# Shaping a minibinder to the surface of GreA

How can a small helical protein hold a surface where greasy side chains lie among charges and exposed backbone? It must cover the nonpolar patches while offering partners to the polar groups it pulls out of water. Our target was transcription elongation factor GreA from a Candidatus Woesebacteria bacterium, possibly just one domain of it. All structures and binding effects here are model predictions, and experiments might show otherwise.

Target sequence: MSQKHAGNNQIELTAEGLAELEDELNQLVTVKLPAATERVAIAREHGDLSENAEYHSARDDKELIETRIDQIKSILENSVVVKATKSHQNIGVGSSVTLTKKGSTKKISYTLVGEYQADPVNGKISVASPLGKALLKKKVGDTVTVTAPNGKSEYTIQNIT

Starting binder, 63 residues: MTLEEELQDAYDEFVIAVPGIPPPKKEGVDPNSEEGILRLKHHNYLMRKAIEAYLRKLREILQ

Computed backbone of the complex, before any changes:
């Protein structure tokens, strides 16, 4: 219907990123917000509001949930779906990589994603993170150096998918 | 792996996987605009979730 690309405010999401945000929104609206609302109501019923730390904690948690709901709605309203840039030769947005840290046999895996799709807990790192920046455009066999709090770390790229 | 090494690894992994503190600046974006506010709120949400996961990992290590 209407074109939404007149400015520079379009948020590019992969189909996977869109689905993840929609799932999060659904969980917040149908599960988390009702539970937080009930928690506030229960805390209010216990009386002594002057020292009611549970009431204040419950109110703060509910506000965070409401804020996140609004954020996701804004992201979705300003988004377009784009194809992931997958290459087995060069790391780009959408690439999954396996790394080995120098001095270790431990293999570490990440997926590079856009800013609004980042989820470090599940290994989805933004291209803006220190590690994401270092990996961009690299190839299998390349070594990257990342500055971490305990010193510089070297990682070798073992695989790109 | 020693306790100290395990704690150092957990912290390093946390730090290199997030955009950092303070939030990255984006050229041409007024921090007080709707776009600037959305970016800041999203950054804060991401950092909160990452910090929660990091603290959970620390609790596991220290048990």
């Amino acid at each position: 219907m209407s074109q939404k690309h007149a400015g520079n405010n379009q948020i590019e999401l992969t189909a996977e990123g869109l689905a993840e945000l929609e799932d999060e929104l659904n969980q917040l609206v149908t599960v988390k917000l009702p539970a937080a609302t009930e928690r506030v109501a229960i805390a209010r019923e216990h009386g002594d509001l002057s020292e009611n730390a549970e009431y204040h904690s419950a109110r703060d948690d509910k506000e965070l949930i409401e804020t996140r709901i609004d954020q996701i709605k804004s992201i979705l309203e300003n988004s377009v779906v784009v194809k992931a840039t997958k290459s087995h030769q060069n790391i780009g947005v959408g690439s999954s990589v396996t790394l080995t840290k120098k001095g270790s046999t431990k293999k570490i895996s990440y997926t590079l994603v856009g800013e609004y799709q980042a989820d470090p807990v599940n290994g989805k790192i933004s291209v803006a993170s220190p590690l994401g920046k270092a990996l961009l455009k690299k190839k299998v066999g390349d070594t990257v150096t990342v500055t971490a709090p305990n010193g510089k770390s070297e990682y070798t790229i073992q695989n790109i998918t | 792996m020693t306790l100290e090494e395990e704690l150092q690894d957990a912290y390093d992994e946390f730090v290199i996987a997030v955009p950092g503190i303070p939030p990255p600046k984006k050229e041409g974006v007024d921090p007080n605009s709707e776009e600037g506010i959305l970016r800041l709120k999203h950054h804060n949400y991401l950092m909160r979730k990452a910090i929660e996961a990091y603290l959970r990992k620390l609790r596991e290590i220290l048990q």

The binder began with helix 1 against target L131, V146 and A148, and helix 2 along target L64, R68, Q71 and Y116. In each round, a script made changes to the best design so far, and the result was compared with that design.

## Round 1: E35F

With E35F in helix 2, computed binding went up. The glutamate had only grazed target N9, whereas phenylalanine rested against target I11, plausibly giving that hydrophobic side chain a better partner. Although binder E13 lost its salt bridge to target K106, the change was carried forward.

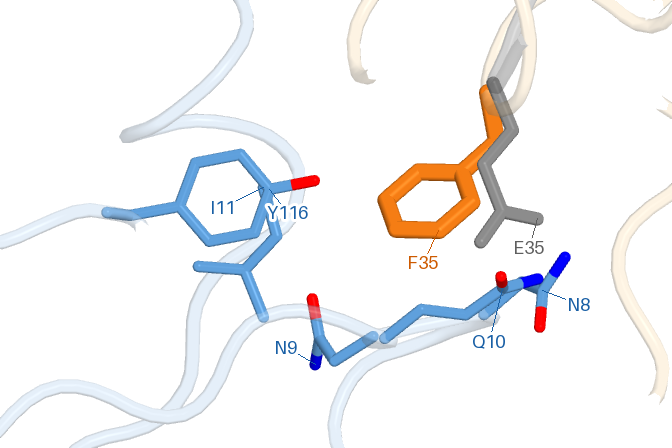
E35F near target N9, I11 and Y116, with the old side chain gray, the new one orange and target residues blue. Each close-up shows one of several predicted models, with close polar atoms joined by dashes; the discussion ignores those that don't recur across predictions.

## Round 2: D9E and P19M

Together, these helix 1 changes were predicted to be neutral. Binder position 9 switched its salt bridge from target K101 to K106. Unlike proline, methionine has a backbone NH, and M19 made backbone hydrogen bonds with target S129 and L131. The pose shifted, however, and binder Y11 left target P149, perhaps offsetting the gain. Neither change was kept.

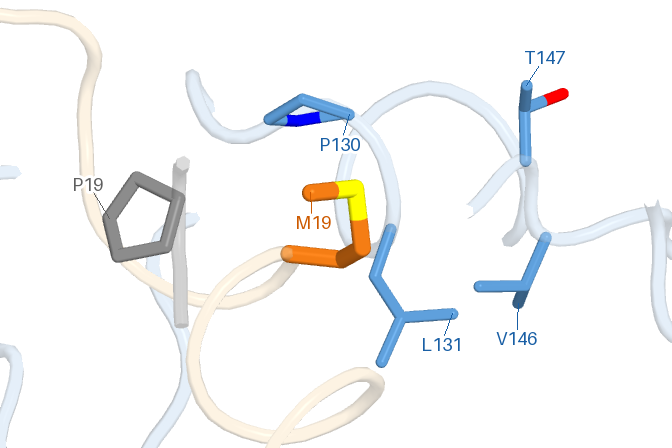
P19M near target P130, L131 and V146, with the old binder overlaid on the new pose.

## Round 3: G20A and H42F

This pair was expected to reduce affinity sharply and was dropped. Position 20 in helix 1 had no lasting target contact before or after. In helix 2, F42 touched target I75, E115 and Y116 but could not reproduce histidine's hydrogen bond to the E115 backbone.

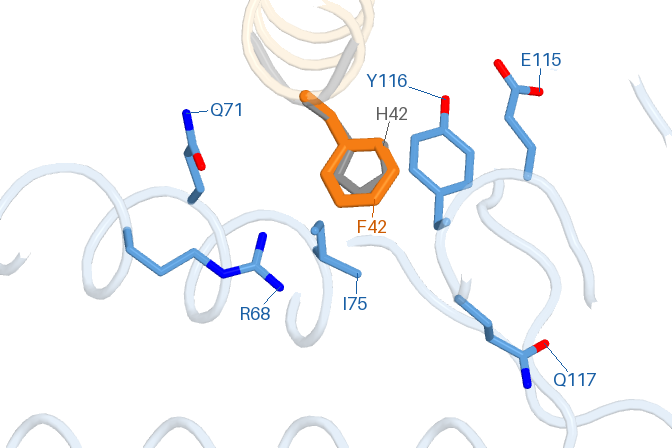
H42F near target I75, E115 and Y116.

## Round 4: P19M and K41R

Computed binding hardly moved with P19M and K41R, so neither was retained. M19 again bonded to target S129 and L131 in a shifted pose. In helix 2, R41 lay against target Q71 without the backbone hydrogen bond seen with lysine.

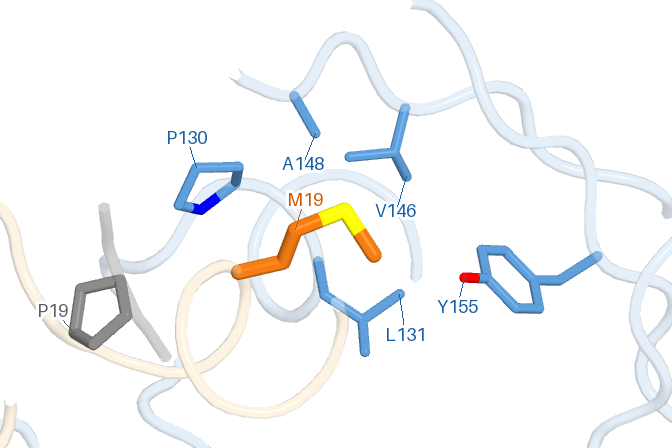
P19M near target L131, V146 and Y155, with the old binder overlaid on the new pose.

## Round 5: A17R and G20A

These helix 1 changes were predicted to weaken binding and were discarded. Alanine 17 had brushed target I125 and S129; arginine reached target Y110 and I125 and hydrogen-bonded to the P120 backbone. A20 stayed out of steady contact. The cost may have arisen in helix 2, where R39 lost its salt bridge to target E115 and L46 left target P120.

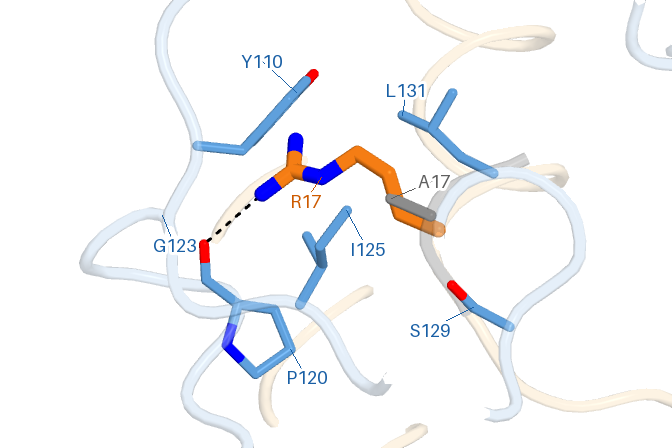
A17R near target Y110, P120 and I125.

## Round 6: P19M

Alone, P19M left computed binding essentially unchanged and was not kept. Methionine gained the backbone bonds and nestled against target L131, V146 and A148. As the pose moved, binder Y11 and D12 lost contact with target P149 and A148, respectively, suggesting an even trade.

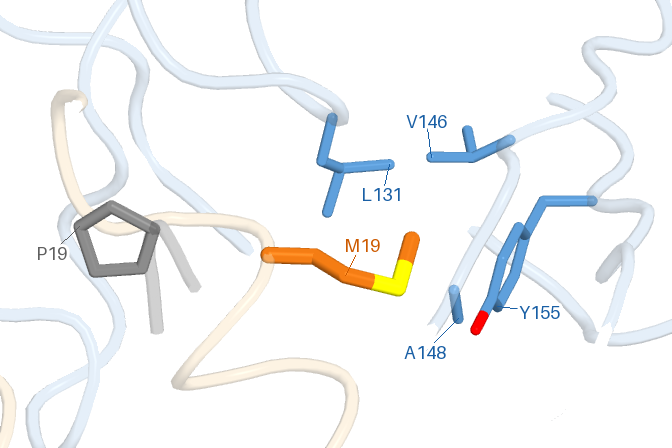
P19M near target L131, V146 and A148, with the old binder overlaid on the new pose.

## Round 7: A17R, H42F and E52R

Computed binding fell steeply with this trio, which was rejected. R17 again reached target Y110, I125 and P120, while F42 exchanged the hydrogen bond to target E115 for broader packing. Position 52 in helix 2, previously unengaged, formed a salt bridge with target D61. The damage could not be assigned to any one change.

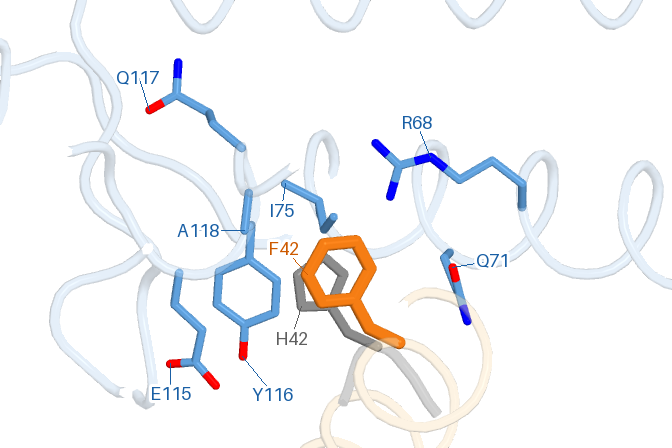
H42F near target R68, Q71, E115 and Y116.

## Round 8: A17R and P19M

The combination was predicted to be strongly deleterious and was set aside. R17 bonded to the backbone of target P120, but in the shifted pose M19 only skimmed the target and lacked its backbone bonds. The arginine may have kept helix 1 from settling.

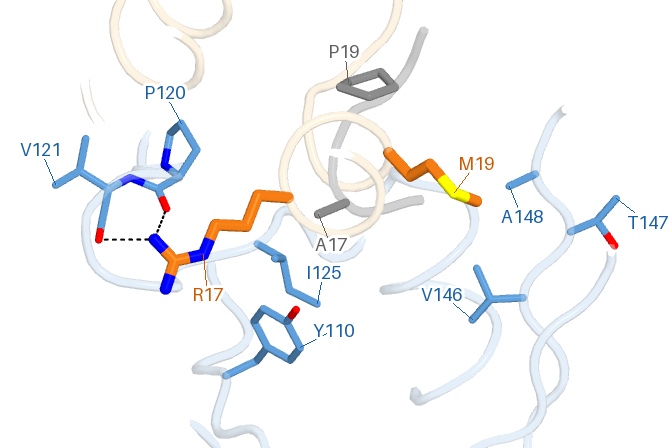
A17R and P19M near target Y110, P120 and V146.

## Round 9: I16M

I16M in helix 1 was expected to reduce affinity, so isoleucine stayed. Methionine preserved the backbone bond to target L131 and contact with target V146 and Y155, but lost packing against L131 and A148. In this pose, the branched side chain apparently fitted the hydrophobic patch better.

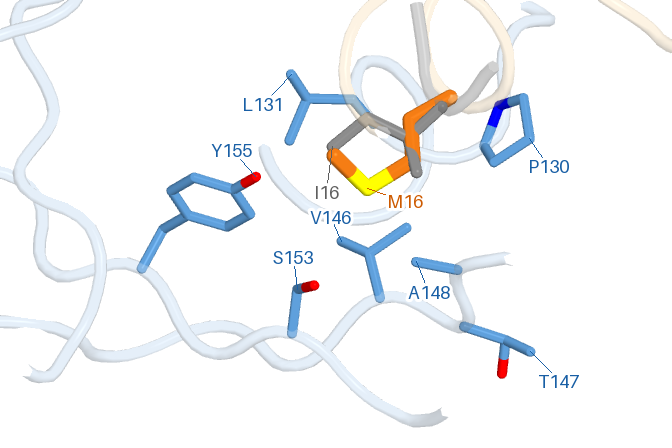
I16M near target L131, V146, A148 and Y155.

## Round 10: E52R

On its own, E52R sent computed binding far down and was not adopted. Arginine formed a salt bridge with target D61 and touched target L64, but binder L46 and A50 both left target P120. Gaining the charge pair may have cost this design more valuable packing.

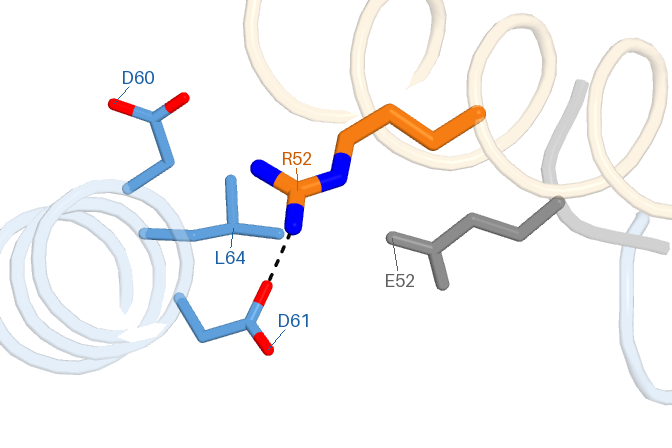
E52R near target D60, D61 and L64.

## Round 11: A17R

A17R alone was predicted to weaken binding greatly, and alanine remained. Arginine again added contacts with target Y110, I125 and P120, so the contacts did not explain the loss. Removing a charge from water beside nonpolar residues was one possible cost.

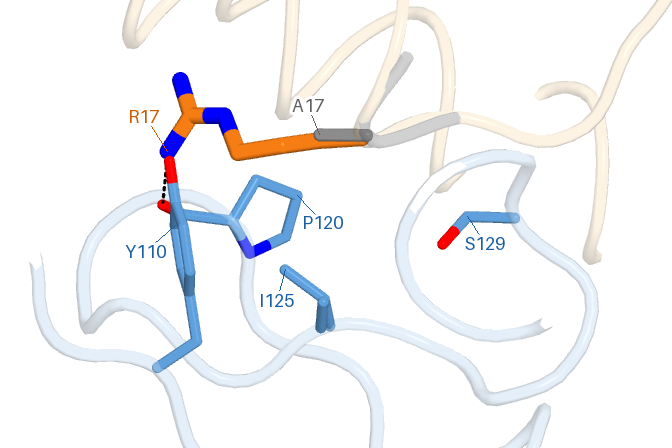
A17R near target Y110, P120, I125 and S129.

## Round 12: H42F

By itself, H42F was predicted to be highly deleterious and was discarded. The variant could not be placed reliably on the target. This version of the binder may have depended on histidine's hydrogen bond to the backbone of target E115.

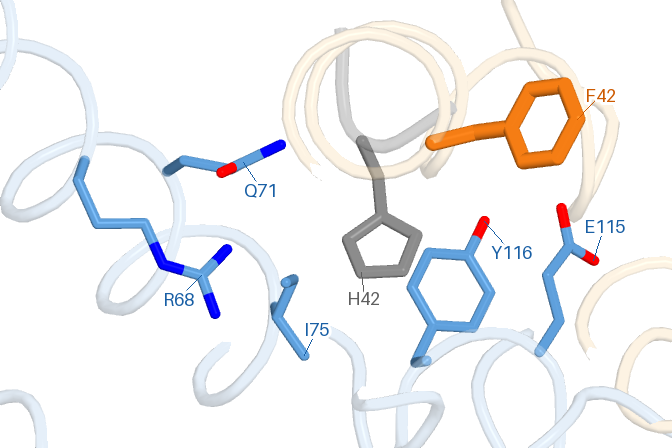
H42F near target E115 and Y116, with the variant overlaid on the earlier pose.

## Round 13: L46F

Computed binding dropped heavily with L46F in helix 2, so leucine was retained. It had sat against target A118 and P120, whereas the variant had no dependable binding pose. The rigid ring may have been too bulky there.

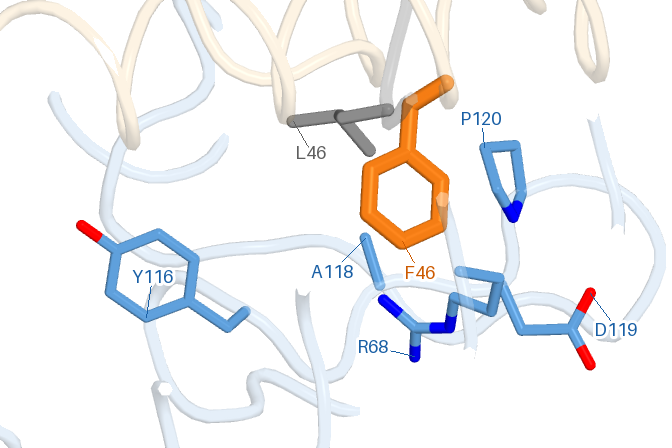
L46F near target Y116, A118 and P120.

## Round 14: V18L, R39E and A50L

These changes were expected to reduce affinity severely, and none was kept. L18 in helix 1 reached target P149, which valine had not, and L50 in helix 2 maintained alanine's contact with target P120. R39E erased the salt bridge to target E115 and put an acid near an acid, making it a plausible but untested culprit.

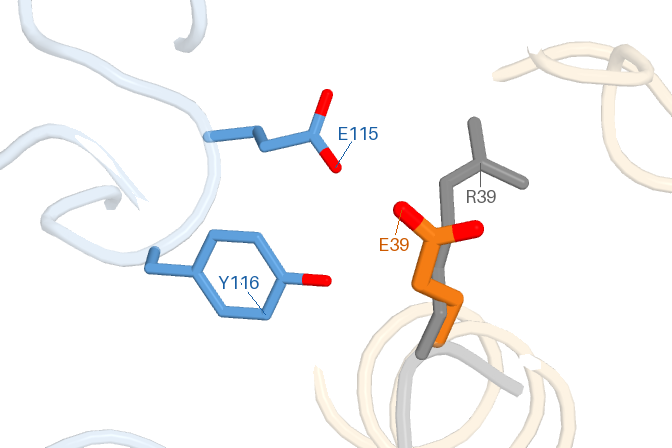
R39E near target E115 and Y116.

## Round 15: I16M and P19M

The paired methionines were predicted to strengthen binding, and both were carried forward. The pose shifted, with M19 bonding to target S129 and taking over the L131 backbone bond from position 16. M16 settled among target Y110, L131, V146 and Y155. Since neither change had helped alone, the new pose probably let the flexible M16 fit this patch better.

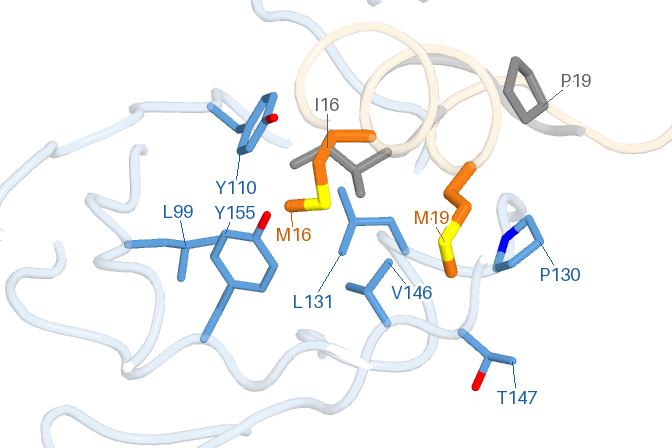
I16M and P19M near target Y110, L131, V146 and Y155, with the old binder overlaid on the new pose.

## Round 16: H42F, E52R and L55E

Computed binding rose with these helix 2 changes, and all were kept. F42 gave up the hydrogen bond to target E115 and lay against target Q71, Y116 and A118. Position 52 went from grazing target L64 to forming salt bridges with target D60 and D61 and a hydrogen bond to the S57 backbone. Position 55 made no steady contact either way.

H42F and E52R had each been predicted to be strongly deleterious before the methionines arrived. The altered pose may have accommodated them, but no change here could be credited individually.

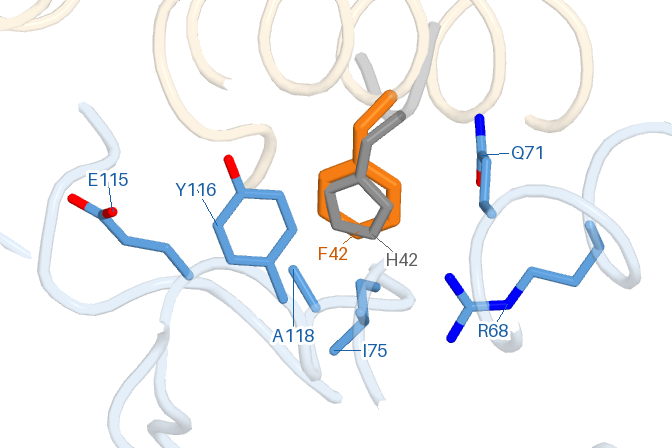
H42F near target Q71, Y116 and A118.

## Round 17: M19P

Reverting M19 to proline was predicted to weaken binding drastically, so methionine stayed. The variant lacked a trustworthy pose. Proline cannot donate a backbone hydrogen bond, and with M16 present, the binder had apparently come to rely on M19's bonds to target S129 and L131.

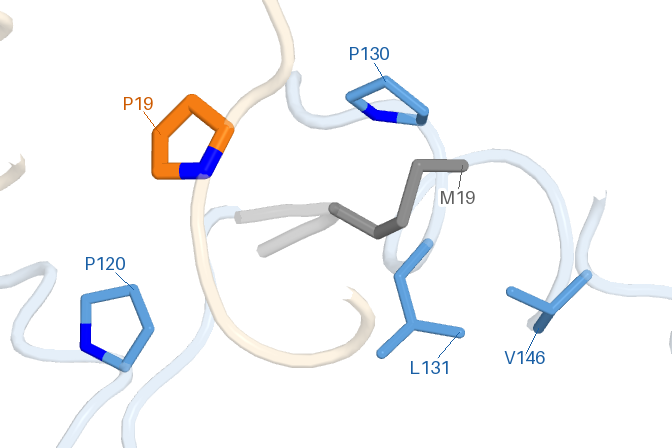
M19P near target P130, L131 and V146, with the variant overlaid on the earlier pose.

## Round 18: M19P, F35E and F42H

Computed binding plunged with these reversions, which were rejected. They removed M19 and the rings that had touched target I11 and Y116, and no reliable pose emerged. Because M19P alone had done similar harm, the other changes could not be judged.

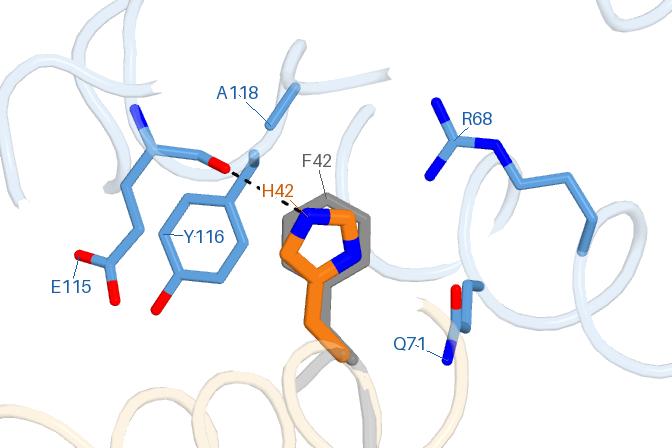
F42H near target Q71, E115 and Y116.

## Round 19: E27L, F42W and R52H

This set was expected to reduce affinity and was not kept. Binder loop position 27 remained without steady contact. W42 retained contact with target Y116 and A118 and hydrogen-bonded to the E115 backbone, but H52 merely brushed target L64. Losing the salt bridges to target D60 and D61 may have outweighed any benefit from tryptophan.

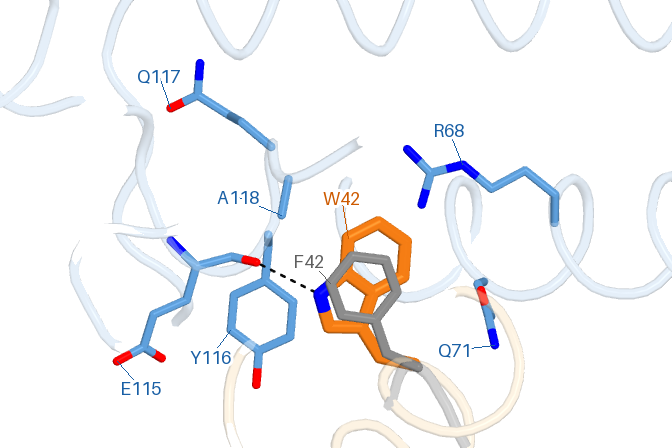
F42W near target R68, E115, Y116 and A118.

## What the predictions favored

The best design came from round 16 and carried I16M, P19M, E35F, H42F, E52R and L55E. Its computed binding was far above that of the start, and its interface was modelled with confidence.

Final binder: MTLEEELQDAYDEFVMAVMGIPPPKKEGVDPNSEFGILRLKFHNYLMRKAIRAYERKLREILQ

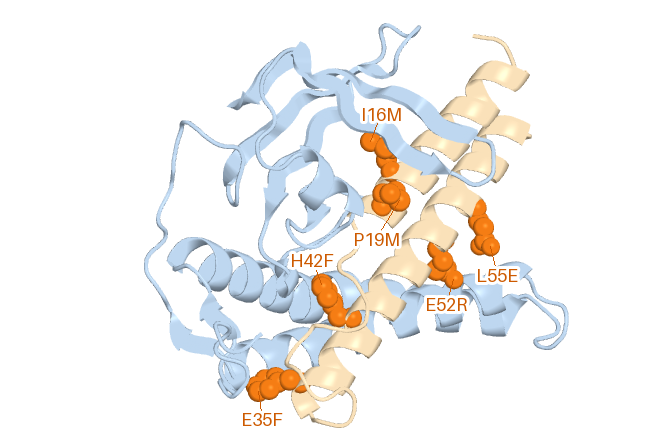
The final complex, with the target pale blue, the binder pale orange and side chains differing from the start as orange spheres.

In helix 1, the predictions favored methionines at 16 and 19 as a pair, one covering target Y110, L131, V146 and Y155, the other making backbone bonds to target S129 and L131. In helix 2, they favored phenylalanine at 35 against target I11 and leucine at 46 against target A118 and P120. Phenylalanine at 42 beside target Y116, and arginine at 52 facing target D60 and D61, were favored only together, alongside E55 and both methionines.

Complementary charges bordered this packing: binder D9, D12 and E13 met target K101 and K106, while binder R39, R48 and K49 met target E115, E63 and D119, respectively. The predictions argued against arginine at 17, phenylalanine at 46, proline at 19 once M16 was present and, less certainly, an acid at 39.